Nanobody variants against GABARAPL1

The target is GABA type A receptor associated protein like 1 (GABARAPL1), a ubiquitin-like protein of the autophagy machinery.

Target sequence: MKFQYKEDHPFEYRKKEGEKIRKKYPDRVPVIVEKAPKARVPDLDKRKYLVPSDLTVGQFYFLIRKRIHLRPEDALFFFVNNTIPPTSATMGQLYEDNHEEDYFLYVAYSDESVYGKKKALQTRVAAGLGTKEGTLVWH

Starting nanobody: QLQLVESGGGLVQAGGSMRLSCAASGTIDDLVPGWHRQAPGKQRELVAKIFFGIASYDDSVKGRFTISRDNTKNTVYLQMNSLKVEDTAVYYCAALKLDGSGKEYWGQGTQVTVSS

Modelled complex:
Amino acid sequence: MKFQYKEDHPFEYRKKEGEKIRKKYPDRVPVIVEKAPKARVPDLDKRKYLVPSDLTVGQFYFLIRKRIHLRPEDALFFFVNNTIPPTSATMGQLYEDNHEEDYFLYVAYSDESVYGKKKALQTRVAAGLGTKEGTLVWH
Amino acid sequence: QLQLVESGGGLVQAGGSMRLSCAASGTIDDLVPGWHRQAPGKQRELVAKIFFGIASYDDSVKGRFTISRDNTKNTVYLQMNSLKVEDTAVYYCAALKLDGSGKEYWGQGTQVTVSS
């Protein structure tokens, strides 16, 4: 998956920062959150997060929805390594299983249930049946 | 700068109840509020926290303590029931910022003493 944070900062810089954060805050995990390519949702004003390890993916999902000002009816999906993580997992478990060698967890978000997918607007010209999946709670 | 002020501590007999309050000087909507405690000679430990209506507790207090918040008053509560001598500690209100700053806001603490 593509992240602007990696384009903006060389690996050695990110690794030193990630190691420092993990050492200073052992009960928290550093997370980079960015909009997936072609997603039709607002960008975040901040992409770097430091979250308690026992925060659930579902709790973090609600935070991101609030920060990008989504309406209750708007869809949002998280992607970690091209997979939608379960909302019942903790951010600590997600980090342990999926952090990169720079010690950051990378999370993309989108309005589509498939990473990098773009819906056709207004029409179903290609019989664009998208299968949506995930643990979404709309409200 | 956000300030947190604890109140409600004091002396209580074992088996008793007490409610701690934490008043924030501003909004805590984007923060993870919680209660920590430090017993004499021990390290400070997380007791409870709450975020988007979901509370979590240290195992030693589950079923006895309840964390809640008043959305209209920027206030967080810890209801402590069935108190034990082992619950004697200074109790701190804290709120954690989730952005990459790592910022933590701490109160000055309130003493809770449980006598037998």

Numbering runs sequentially along each chain and follows no antibody scheme. The target's site centres on a strand from Lys48 to Pro52, with Arg28 on another strand. Helices contribute Ile21 on one side and Gln59, Phe62, Leu63, Lys66 and Arg67 on the other, while loops add Tyr25, Lys46, Asp54, Leu55 and Thr56. It is a hydrophobic surface with a largely basic rim. All structures and binding effects here are computed rather than measured, and may be mistaken.

Each variant is made from, and compared with, the best design so far, called the incumbent. Mutations are always in the nanobody.

1. Leu98→Arg changes a CDR3 residue that pairs its backbone with target Leu50 and rests against Val51, Pro52 and Leu63. Taken alone, this variant may well bind far less tightly than the incumbent starting design. It has no reliable pose, and the likely difficulty is burying a long, charged side chain among hydrophobic ones.

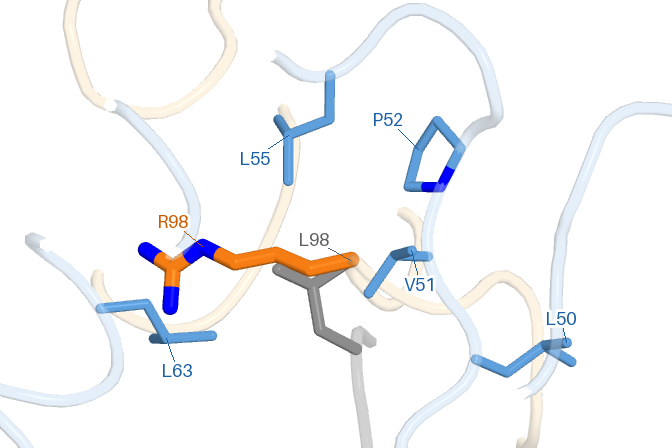
Leu98→Arg is laid onto the earlier pose near target Leu50, Val51, Pro52 and Leu63, with the old side chain gray, the new one orange and target residues blue. In every panel, a dashed line is a polar contact in that particular model; the text goes by what most predictions agree on, which may be fewer bonds.

2. Phe52→Tyr comes with Leu98→Phe. In CDR2, Phe52 lies against target Phe62, Leu63 and Lys66, while Leu98 sits on the central strand. The predicted effect is strongly unfavorable. The complex cannot be placed with confidence; a ring at 98 may fit poorly, or the added hydroxyl at 52 may be costly to bury.

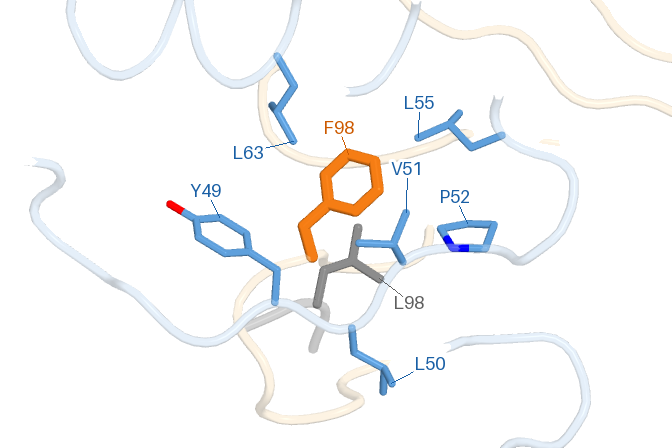
Leu98→Phe is shown with target Tyr49 through Pro52, Leu55 and Leu63.

3. Phe51→His accompanies Leu98→Asn at the strand. Phe51, in CDR2, covers target Leu55 and Leu63 and hydrogen-bonds through its backbone to Gln59. Modelled binding drops steeply. No dependable pose emerges, but both mutations put polar groups against hydrophobic surface, so either could be responsible.

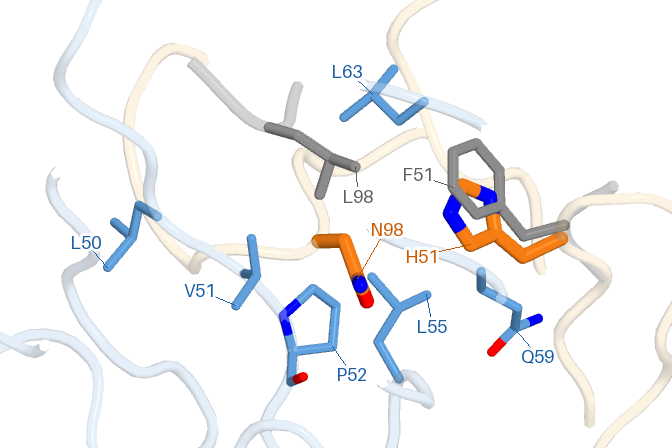
Leu98→Asn and Phe51→His are laid onto the earlier pose beside target Val51, Pro52, Leu55, Gln59 and Leu63.

4. This variant combines Phe51→Val, Ser56→Arg and Asp99→Ser. Phe51 covers the two target leucines, Ser56 in CDR2 grazes target Asp54, and Asp99 in CDR3 forms a salt bridge with target Lys46. With these applied, binding should weaken greatly. The new contacts are uncertain. Losing the aromatic ring or the charge pair could explain the result, though the arginine cannot be excluded.

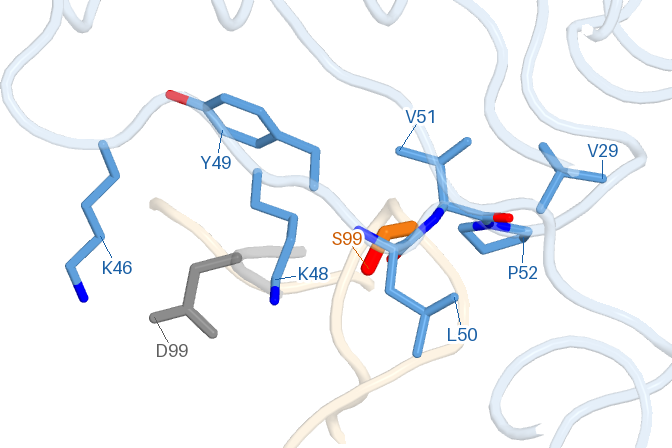
Asp99→Ser is laid onto the earlier pose near target Lys46, Lys48 and Tyr49.

5. Asp30→Glu lengthens a CDR1 side chain that only just reaches target Arg67. The variant behaves as an improved binder in the prediction and becomes the incumbent. Glu30 forms a salt bridge with Arg67 and lies against target Leu63 and Lys66, although nanobody Leu98 loses contact with target Val51. Since the charge is unchanged, the gain probably comes from the reach of one extra methylene.

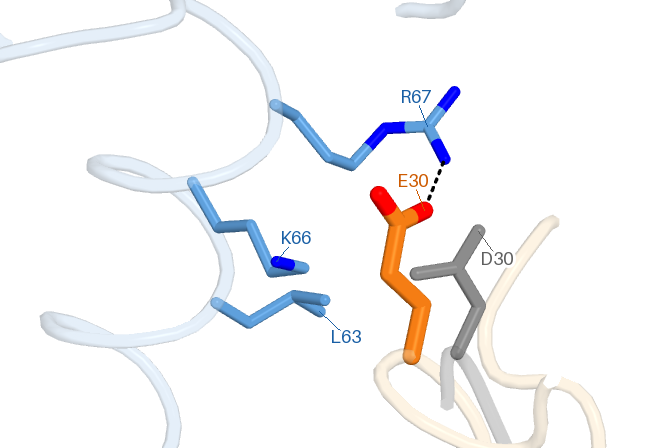
Asp30→Glu is shown with target Leu63, Lys66 and Arg67.

6. Ile54→Glu, Leu98→Met and Gly102→Ile come together. Ile54 in CDR2 leans on target Gln59, Leu98 holds the strand, and Gly102 in CDR3 skims target Tyr25, Arg28 and Leu50. This variant may well bind much less tightly than the incumbent. Without a trustworthy pose, we can only suspect that flexible methionine replaces leucine poorly, or that isoleucine crowds the space glycine leaves open.

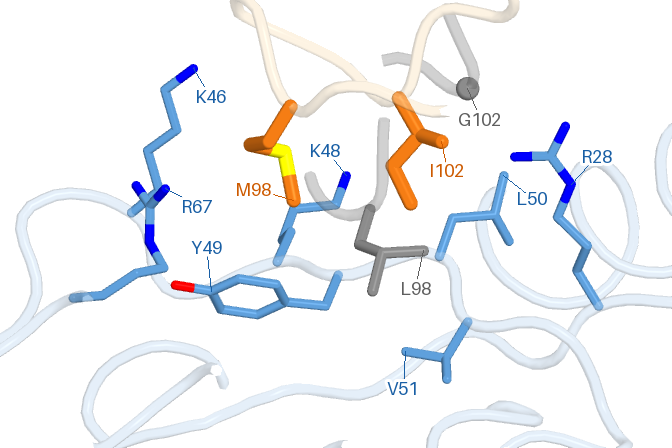
Leu98→Met and Gly102→Ile are laid onto the earlier pose near target Arg28 and Lys48 through Val51.

7. The mutations are Ser56→Lys, Gly100→Leu and Ser101→Thr. In CDR3, Gly100 shares a backbone hydrogen bond with target Lys48 and Ser101 brushes target Tyr25; Ser56 lies at the edge of target Asp54. The computed effect is favorable, and all three are carried forward. Leu100 exchanges the backbone bond for packing against target Lys48 and Leu50, Lys56 hydrogen-bonds to the Asp54 backbone, and the Thr101 backbone bonds to Tyr25. Nanobody Leu98 lets go of target Leu63. Added hydrophobic burial is a plausible benefit, but no mutation is isolated.

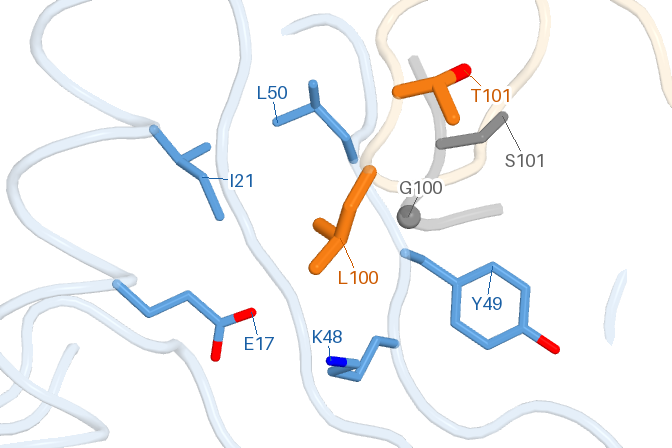
Gly100→Leu and Ser101→Thr are shown with target Glu17, Ile21, Lys48 and Leu50.

8. Asp29→Pro is paired with Phe51→His. In the incumbent, CDR1 Asp29 makes a salt bridge with target Lys66, and Phe51 contacts target Leu55, Gln59 and Leu63. Predicted binding falls sharply, and the pose is unresolved. Proline removes a charge and restricts the loop, while histidine makes a hydrophobic contact more polar; either may hurt.

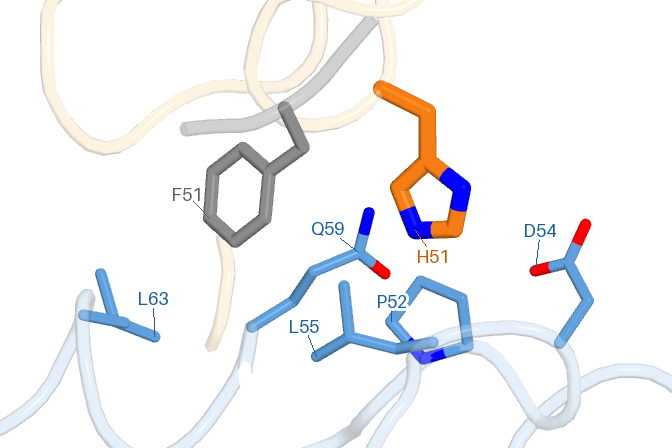
Phe51→His is shown with target Pro52, Leu55, Gln59 and Leu63.

9. Glu30→Asp and Leu100→Gly, both reversions, join Ile54→Glu. Glu30 engages target Leu63 and Arg67, Leu100 target Lys48 and Leu50, and Ile54 target Gln59. With these applied, binding should weaken substantially. Asp30 keeps the salt bridge but loses its packing, Gly100 trades packing for its old backbone bond, and Glu54 touches Gln59 without the backbone bond Ile54 made. Nanobody Thr101 also loses its bond to target Tyr25. These losses apparently outweigh the contacts gained by nanobody Leu98 and Asp99.

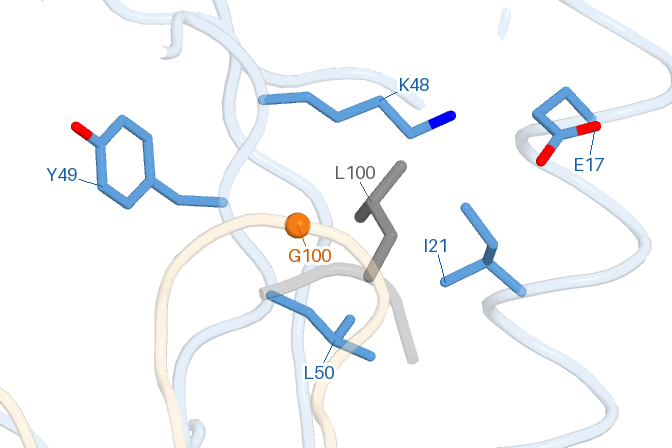
Leu100→Gly is shown with target Ile21, Lys48 and Leu50.

10. Pro33→Thr comes with Thr101→Ser. Pro33 in CDR1 has no consistent target contact, and Thr101 bonds through its backbone to target Tyr25. The variant is modelled as an improved binder and becomes the incumbent. Thr33 likewise makes no lasting contact and Ser101 keeps the same bond, so the contacts do not explain the gain.

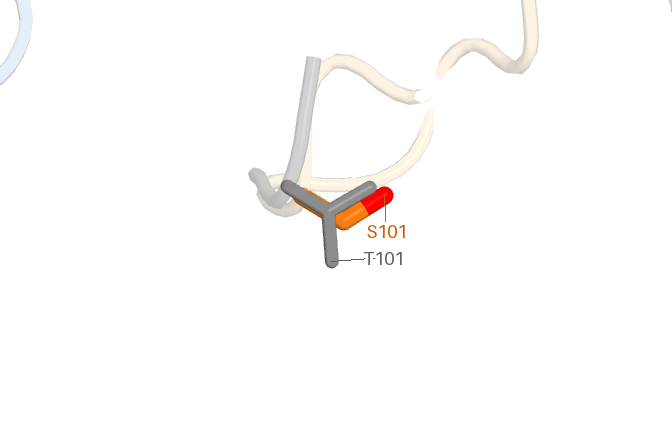
Thr101→Ser is shown with no target residue near enough to draw.

11. Lys49→Ser, Phe52→Thr and Leu98→Val are combined. Lys49 in CDR2 pairs with target Asp54, Phe52 covers the target helix around Phe62, and Leu98 meets target Val51 and Pro52. This variant may well bind far more weakly than the incumbent. No convincing pose is found. All three side chains shrink, probably sacrificing a salt bridge and packing at two patches.

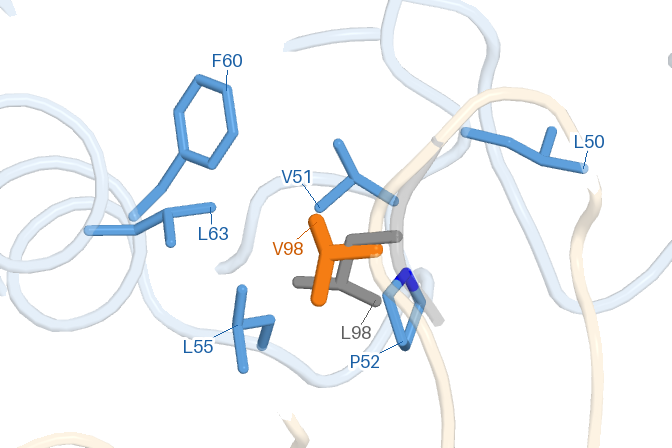
Leu98→Val is shown with target Val51, Pro52, Leu55, Phe60 and Leu63.

12. Ile54→Glu now appears alone, replacing a residue that rests on target Gln59 and bonds to it through the backbone. The prediction is essentially no effect, and the incumbent stays. Glu54 still lies against Gln59 and, in place of the backbone bond, hydrogen-bonds to target Thr56. This polar edge seems to accept either residue, suggesting that the other mutations drove the losses in variants 6 and 9.

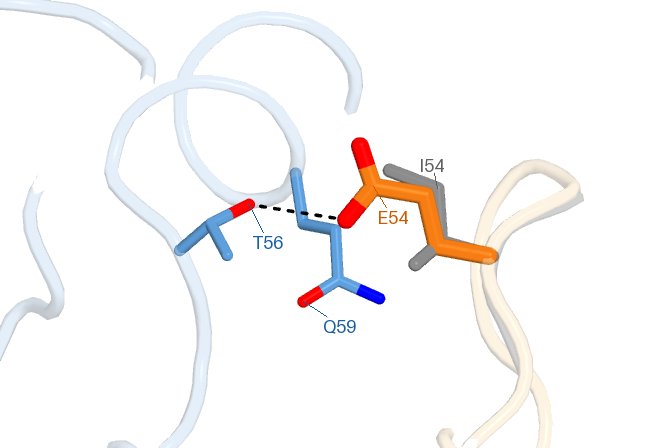
Ile54→Glu is shown with target Thr56 and Gln59.

13. Phe51→Ser, Leu98→Thr and Leu100→Ile alter three hydrophobic contacts. Phe51 meets target Leu55, Gln59 and Leu63, Leu98 holds the strand, and Leu100 now touches target Ile21 and Lys48. Computed binding drops a long way. Ser51 hydrogen-bonds to Gln59 but loses the ring's packing. Thr98 keeps the backbone pairing and exchanges target Pro52 for Leu63, while Ile100 retains both partners. Nanobody Phe52 shifts from target Lys66 to Gln59. Reduced hydrophobic burial at 51 and 98 is the likeliest cause.

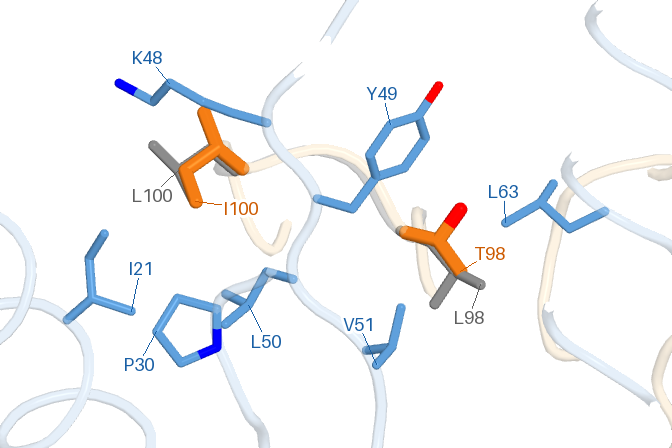
Leu98→Thr and Leu100→Ile are shown with target Ile21, Lys48, Leu50, Val51 and Leu63.

14. Asp29→Tyr replaces the carboxylate paired with target Lys66. When it is applied, binding should weaken. Tyr29 still lies against the lysine but makes no salt bridge, which suggests that charge is what this position contributes.

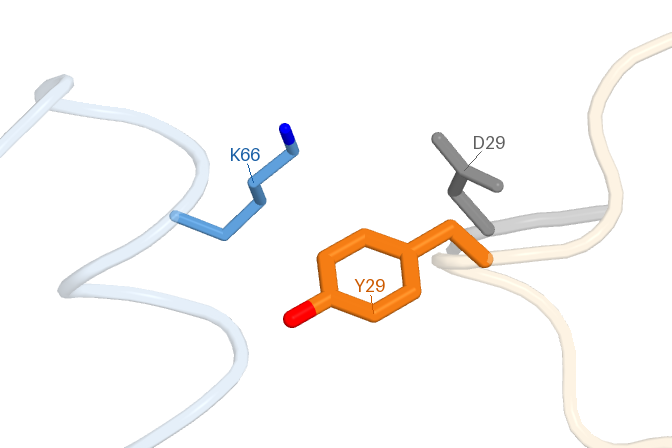
Asp29→Tyr is shown with target Lys66.

15. Leu98→Tyr puts a phenol where leucine contacts target Val51 and Pro52. The variant behaves as a severely compromised binder in the prediction. Yet Tyr98 keeps both contacts and the backbone bond to target Leu50, and adds target Leu63, so the contacts alone do not explain the loss. The ring may strain the fit or bury its hydroxyl without a partner.

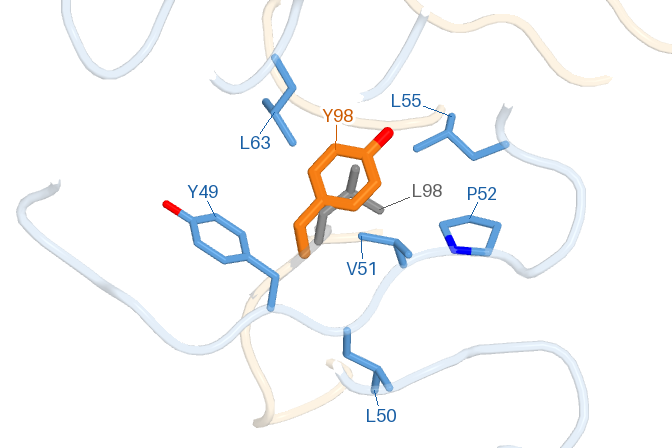
Leu98→Tyr is shown with target Leu50, Val51, Pro52, Leu55 and Leu63.

16. Glu30→Asp, Val32→Gln and Asp99→Glu come together. Glu30 engages target Leu63, Lys66 and Arg67, Val32 in CDR1 grazes target Leu55, and Asp99 now only brushes target Lys46, Lys48 and Leu50. This variant may well bind about as tightly as the incumbent, which is retained. Asp30 keeps only its salt bridge and Gln32 remains peripheral. Glu99 lies against target Lys46 and Tyr49 and pairs with Arg67, while nanobody Leu100 gains a backbone bond to Lys48. These gains may offset the shorter acid at 30.

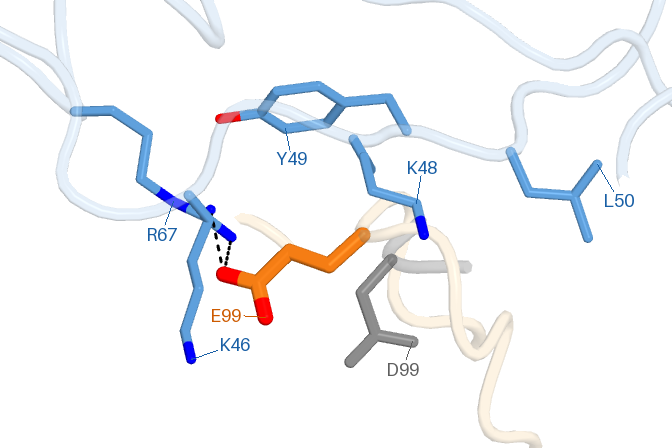
Asp99→Glu is shown with target Lys46, Tyr49 and Arg67.

17. Glu30→Asp is combined with Ile54→Thr and Lys56→Ser. Glu30 and Ile54 sit along the target helix at Arg67 and Gln59 respectively, and Lys56 now lightly touches target Asp54. The predicted effect is unfavorable. Asp30 again keeps its salt bridge without the packing, Thr54 contacts Gln59 without the backbone bond, and Ser56 has no stable partner. Variant 5 points to the shorter acid as one cause, though the others may contribute.

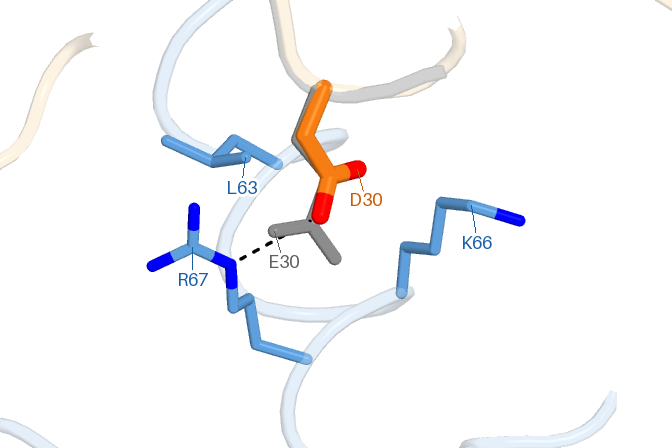
Glu30→Asp is shown with target Leu63, Lys66 and Arg67.

18. Lys97→Asn removes a CDR3 charge from a residue that only grazes target Leu50 in the incumbent. Modelled binding holds steady, and the mutation is not kept. Asn97 makes glancing contact with target Leu50 and Arg67, while nanobody Asp99 gains a salt bridge to Arg67 and Leu100 a backbone bond to target Lys48. These bring no evident benefit, and the side chain at 97 seems to matter little.

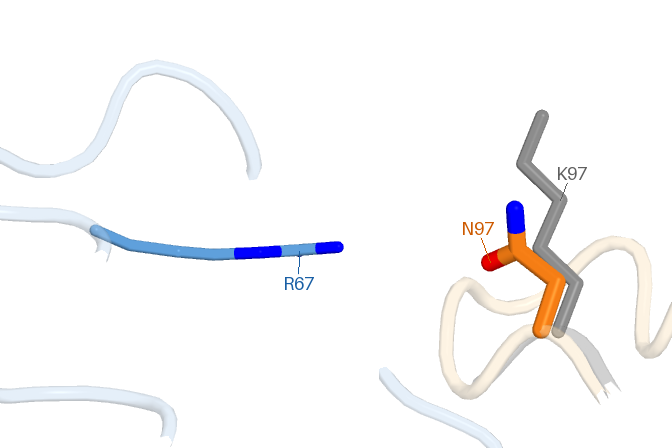
Lys97→Asn is shown with target Arg67.

The best design overall is variant 10, which carries Asp30→Glu, Pro33→Thr, Ser56→Lys and Gly100→Leu. It has a confidently modelled interface and is predicted to bind far better than the start.

Final sequence: QLQLVESGGGLVQAGGSMRLSCAASGTIDELVTGWHRQAPGKQRELVAKIFFGIAKYDDSVKGRFTISRDNTKNTVYLQMNSLKVEDTAVYYCAALKLDLSGKEYWGQGTQVTVSS

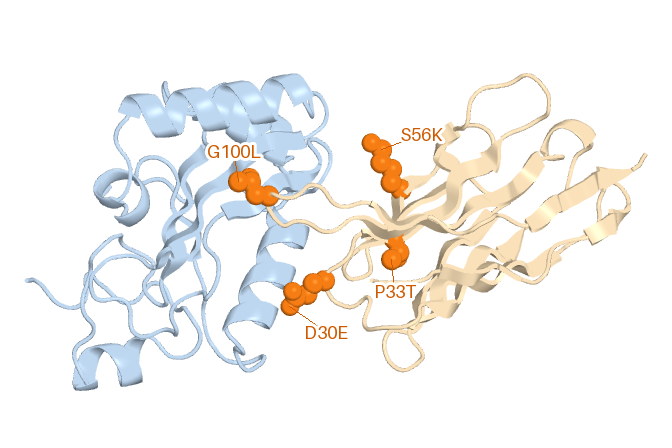
The whole final complex is shown with the target pale blue, the nanobody pale orange and the side chains that differ from the start as orange spheres.

The predictions favor a binder with a closely fitted hydrophobic centre. Leucine is preferred at nanobody position 98, pairing its backbone with target Leu50 and resting on Val51 and Pro52. Every variant replacing it is predicted to be far worse, although only arginine and tyrosine are tested alone. Phe51 and Phe52 cover the target surface around Leu63 and appear worth keeping, as does Leu100 against target Ile21 and Lys48, but that evidence comes from combined mutations.

Around this centre, the predictions favor acids that reach the basic rim: Asp29 for target Lys66, and glutamate over aspartate at 30 for target Arg67. The final model also pairs nanobody Glu104 with target Arg28 and nanobody Lys49 with target Asp54, neither tested separately. Nanobody positions 54 and 97 tolerate glutamate and asparagine respectively. The changes to avoid are charge or aromatic bulk at 98, smaller or more polar residues across the hydrophobic centre, and loss of the acid at 29.